Mutating a nanobody against a Companilactobacillus N-acetyltransferase

An aspartate on a helix of the target, an N-acetyltransferase from Companilactobacillus, sat at the center of the site, cupped by hydrogen bonds from the nanobody's CDR2 loop. All structures and binding outcomes here were computed, not measured.

Target sequence: MELNHEDGRFYLEDNGKTIGELTYSKVEDNVISLDYTYVDEAYRGQGLAGRLFNAVVDFSDLKGLKIVPVCEYAKAAFENRPEIRFLLTENYQKLLKGEK

Starting nanobody: QVQLVESGGGLVQPGGSLRLSCAASGFTFSRSAMTWVRQAPGKGPEWIATIFIFGTILYDDSTKGRFTISRDNAKNTLYLQMTSLKPEDTALYYCAKVTSYDSKINVGEIDYRGPGTQVTVSS

Computed backbone of the complex, before any changes:
């Protein structure tokens, strides 16, 4: 299984077929939104969504980008991993700290 | 001061294996993406592999399946395990801090690198 990257998209291929992807959009010069995460049903349960997510986290860290998680996978990932929350926008970090 | 020191190179026969090490100091190794690059005589630098801090590993197609990058953050050390070595793998191998993450790593923008360790594959 091979991890690939193009502008706006990380994806996994198996024998030339795309079997999972994570898409993102530029919302400001230094901010991306994580919009969509999908893994083919036949490939689920192998941690592949986590591989796609780790790739965009590493990409964002290196590029100095901040993240707004939109898709549910990304939201849950940031809730479960406090060590990467510094990549979230300031406003989103405040939401996680307990608005209410 | 950033310092990177490679070791583990040498003369090896085709089909052989070597494990390269890169000892790092002067920066927070565990917070840095790291890469291996090689340069053969008369050629430009050639990217081999990059390992990132949150689990991503990328390989160039020419060495994929034969070379494995890894790191030990407790020892501030980066590794390259090479197997099935070929004469065309003969080069100076060096480690570096990553300065860019695109669909293609730009090896010409490496800010900090070590002096390298020579790998020579010859019968």

Numbering ran sequentially along each chain, not by an antibody scheme. The aspartate, target D58, bonded to the backbone of binder residues 53 to 56. The starting nanobody was the first reference, and mutations were carried forward only when they improved the prediction.

Round 1 changed T to Y at position 56. The threonine had hydrogen-bonded to target D58 and the backbone of target N54 and A55. The mutation was likely detrimental to binding relative to the reference. No reliable pose emerged, perhaps because a bulky ring could not place its hydroxyl where threonine had.

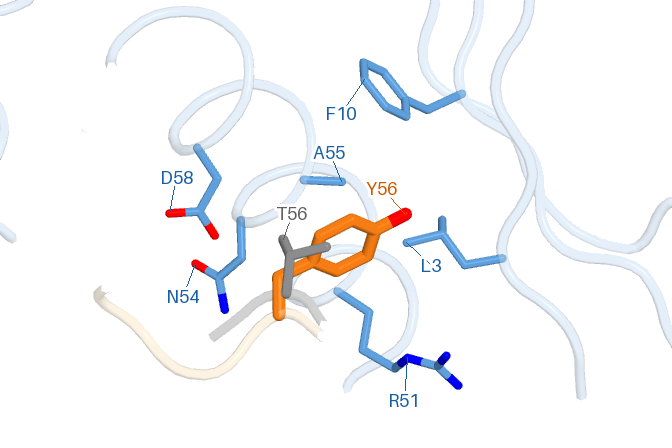
T to Y at position 56, overlaid on the reference pose near target N54, A55 and D58, with the old side chain gray, the new orange and the target blue. The close-ups each come from a single predicted structure, whose polar contacts are dashed; the discussion ignores those that don't recur across predictions.

Round 2 combined T to H at position 56, beside target D58, with S to Y at position 100, which had grazed target L62. Predicted binding weakened. The variant could not be placed confidently, and neither mutation could be blamed alone.

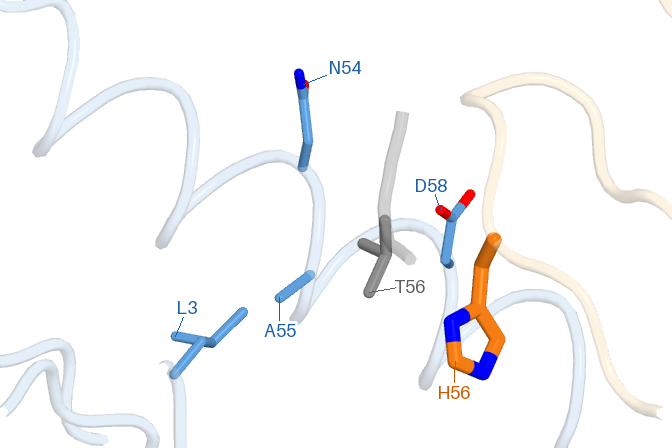
T to H at position 56 near target N54, A55 and D58.

Round 3 changed F to L at position 52, which had rested on target D58, and V to A at position 107, which had no stable contact. The pair rendered the binder less potent in the model. The pose was uncertain, though losing the ring was a plausible cause.

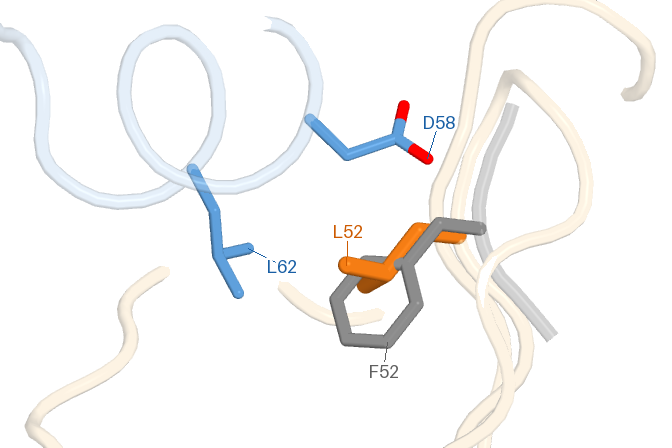
F to L at position 52 beside target D58 and L62.

Round 4 changed L to V at position 58, V to W at position 98 and Y to I at position 101. Only the tyrosine had made substantial contact, with target F59 and L62. Compared with the reference, the variant showed a predicted loss of affinity. No dependable pose was available to explain it.

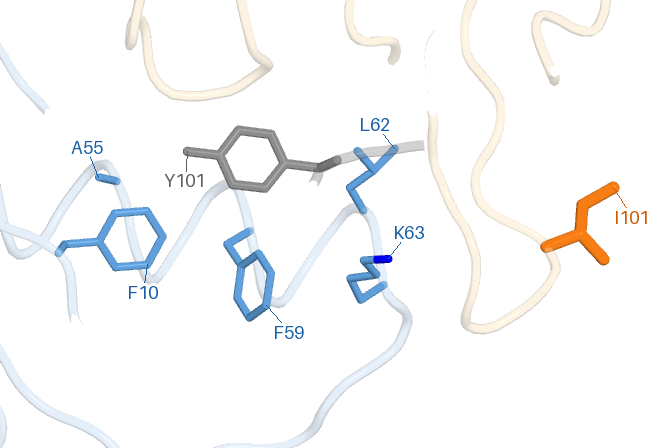
Y to I at position 101, overlaid on the reference pose near target F59 and L62.

Round 5 changed F to W at position 52, G to Y at position 55 and T to A at position 56, all of which had touched target D58. The target was expected to be bound worse afterward. No clear pose formed; crowding or the missing threonine hydroxyl may have disturbed the loop.

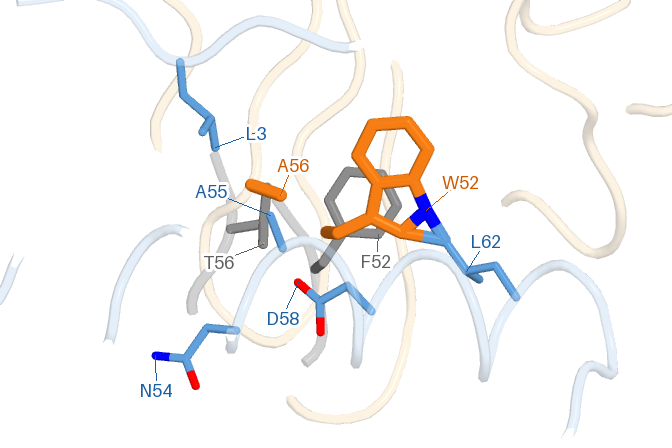
T to A at position 56 and F to W at position 52 around target D58.

Round 6 changed Y to F at position 101, which had lain against target F59 and L62. Predicted affinity increased, and the variant became the reference. The ring kept both contacts and added target F10. Removing the hydroxyl probably suited this hydrophobic patch, since burying an unpaired polar group is costly.

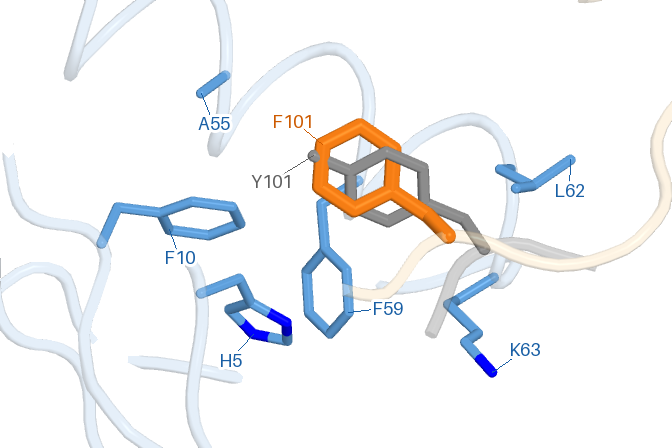
Y to F at position 101 among target F10, F59 and L62.

Round 7 changed F to Y at position 52, against target D58, and S to R at position 103, which had brushed target H5. The pair was likely beneficial for binding and was kept. Binder Y52 stayed on the aspartate, while R103 formed a salt bridge with target E2 and a hydrogen bond to the target L3 backbone. Arginine's reach and charge plausibly helped, although neither mutation was tested alone.

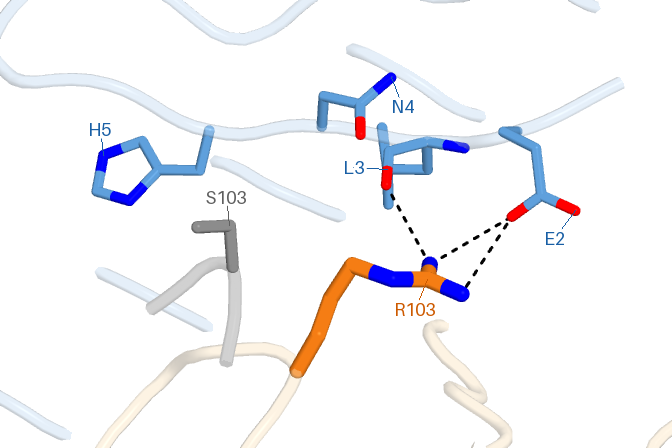
S to R at position 103 near target E2, L3 and H5.

Round 8 changed R to Y at position 31, then salt-bridged to target D61, and L to D at position 58, in slight contact with target L3. Binding was predicted to be greatly weakened. No trustworthy pose remained. Losing the charge pair and placing a carboxylate near a leucine could both have hurt.

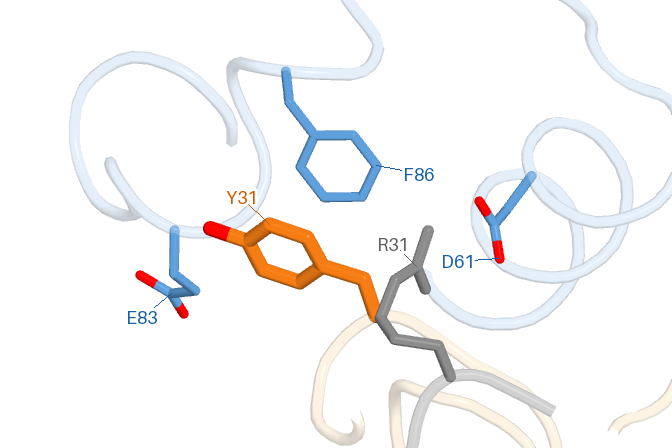
R to Y at position 31 near target D61 and F86.

Round 9 changed I to V at position 53, whose backbone bonded to target D58, and L to F at position 58, which had skimmed target L3. Together they made the binder more potent in the model and entered the reference. Valine kept the backbone bond, and phenylalanine settled against target L3, suggesting that the larger side chain closed a gap. Their separate contributions were unresolved.

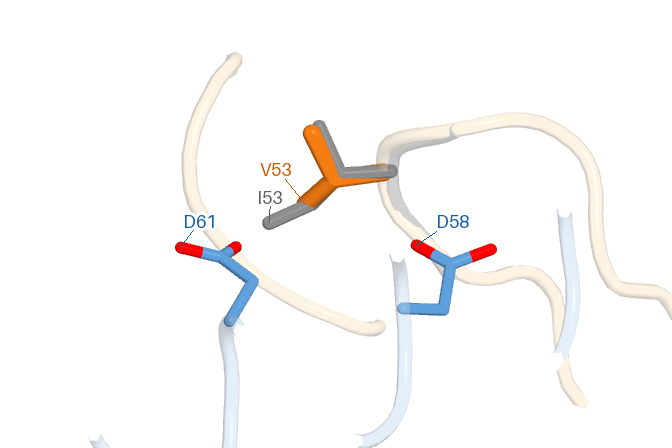
I to V at position 53 near target D58 and D61.

Round 10 changed T to K at position 99, D to K at position 102 and V to E at position 107. Only the threonine had reached the target, faintly, at L62. This binder showed a computed gain in affinity and became the reference. The new residues added no steady contacts, leaving the gain unexplained.

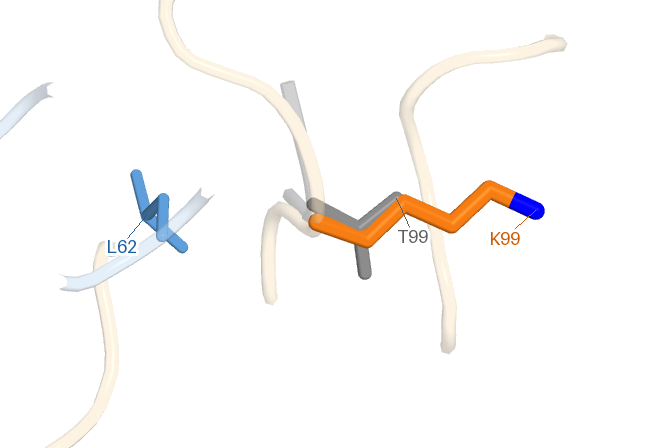
T to K at position 99 near target L62.

Round 11 changed Y to A at position 52, whose ring by then lay across target D58 and L62. The target was expected to be bound far worse. Alanine kept only the aspartate contact, and the pose shifted. Despite some new packing elsewhere, binder R31 lost target D61 and F86, and binder F54 lost its backbone bond to target N54. The ring had apparently braced the wider interface.

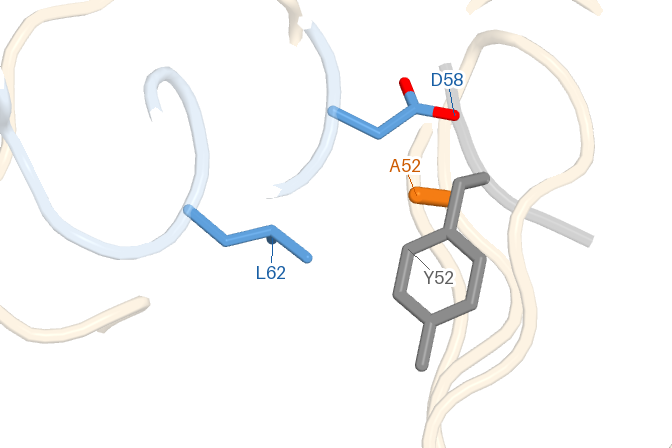
Y to A at position 52 beside target D58 and L62.

Round 12 changed K to G at position 102, which had no lasting target contact. Predicted affinity was roughly maintained, and the reference kept lysine. Glycine made no steady contact either, although binder R103 lost its bond to the target L3 backbone. The lysine side chain seemed to matter little.

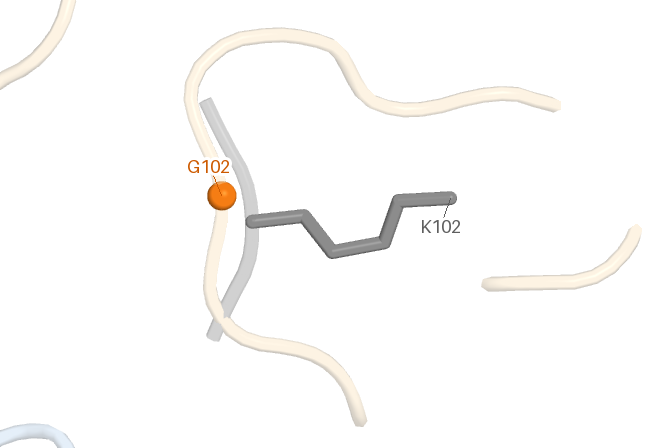
K to G at position 102, with no target residue near enough to draw.

Round 13 changed V to K at position 53 and F to Y at position 54. Both backbones had bonded to target D58, and the ring had nestled among target V57, D58, D61, I84 and F86. The pair was likely detrimental to binding. The backbone bonds survived, but tyrosine traded target D61 and F86 for packing on N54, and binder R31 lost the same two partners. The hydroxyl may have fitted poorly, or the lysine may have repelled R31.

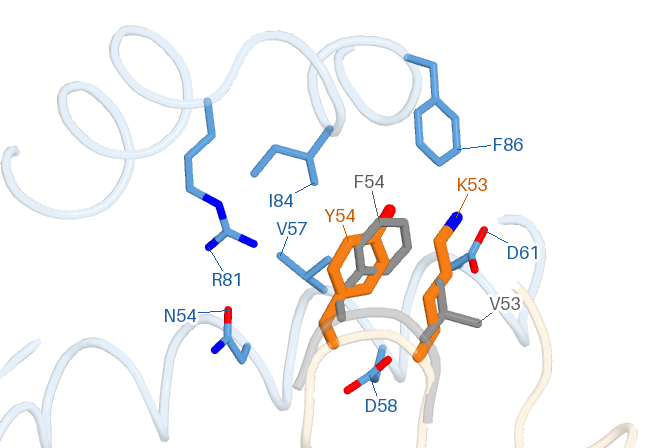
F to Y at position 54 and V to K at position 53 near target V57, D58, D61 and F86.

Round 14 changed Y to L at position 52, which had covered target D58 and L62, and V to F at position 98, at the edge of that leucine. The prediction was for much weaker binding. No convincing pose appeared, consistent with a need for the ring at 52, though bulk at 98 could have contributed.

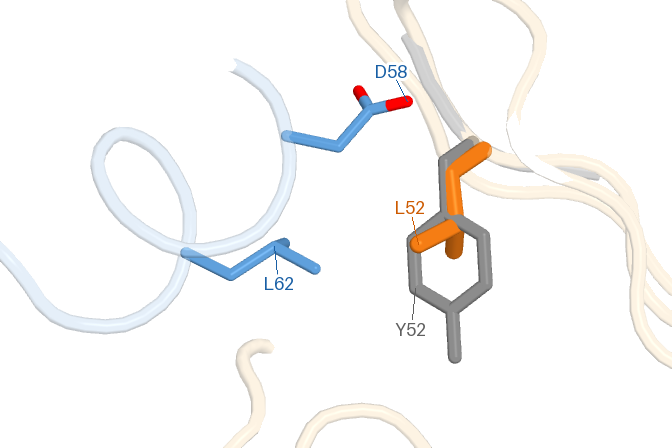
Y to L at position 52 beside target D58 and L62.

Round 15 changed Y to H at position 52 alone, again over target D58 and L62. This left the binder less potent in the model. Histidine retained the aspartate but lost the leucine, suggesting that a smaller, more polar ring only partly replaced tyrosine.

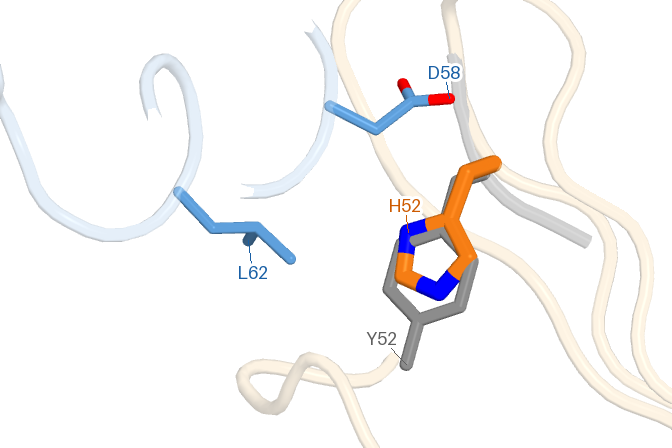
Y to H at position 52 beside target D58 and L62.

Round 16 changed R to K at position 31 and F to L at position 54, both of which had contacted target D61 and F86. Against the reference, the variant showed a large predicted loss of affinity. Lysine made no steady contact, leucine lost target D61, I84 and F86, and binder G55 lost its bond to target D58. Preserving charge and hydrophobicity was apparently insufficient without the original reach and shape.

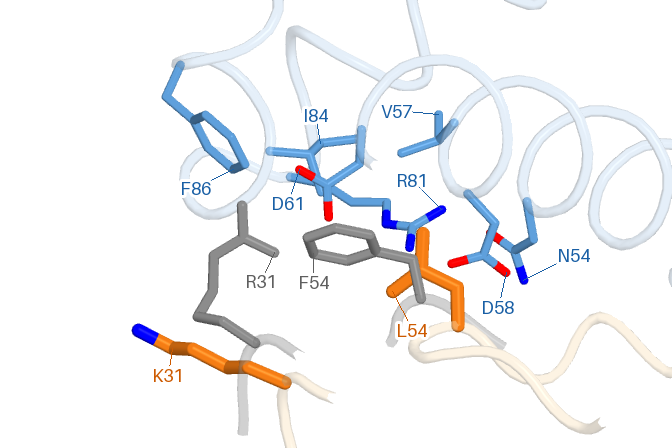
F to L at position 54 and R to K at position 31 near target D61, I84 and F86.

The best design was the reference from round 10, predicted to bind far better than the start, with a confidently modeled interface. It carried Y52, V53, F58, K99, F101, K102, R103 and E107.

Final nanobody: QVQLVESGGGLVQPGGSLRLSCAASGFTFSRSAMTWVRQAPGKGPEWIATIYVFGTIFYDDSTKGRFTISRDNAKNTLYLQMTSLKPEDTALYYCAKVKSFKRKINEGEIDYRGPGTQVTVSS

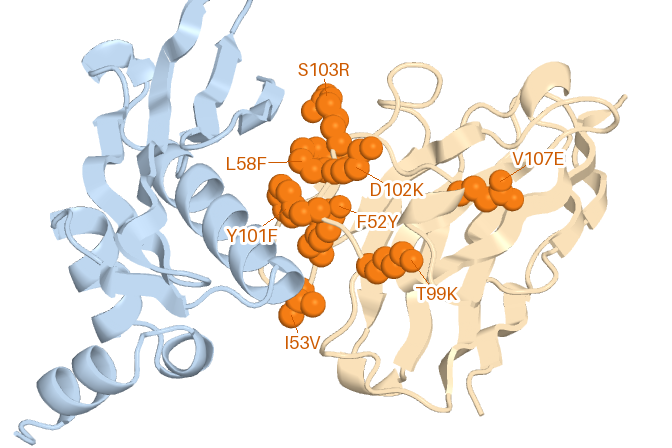
The final complex, with the target pale blue, the binder pale orange and the mutated side chains as orange spheres.

The predictions favored a binder that wrapped target D58 with the backbone of positions 53 to 56 and the hydroxyl of T56. Around that core they favored aromatic rings: tyrosine at 52 over target D58 and L62, and phenylalanine at 54 against target V57, I84 and F86, at 58 against target L3, and at 101 among target F10, F59 and L62. Arginines at 31 and 103 paired with target D61 and E2, respectively. The predictions disfavored shrinking position 52, putting a ring at 56 or keeping the hydroxyl at 101, and, on the evidence of combined mutations only, replacing binder R31 or F54.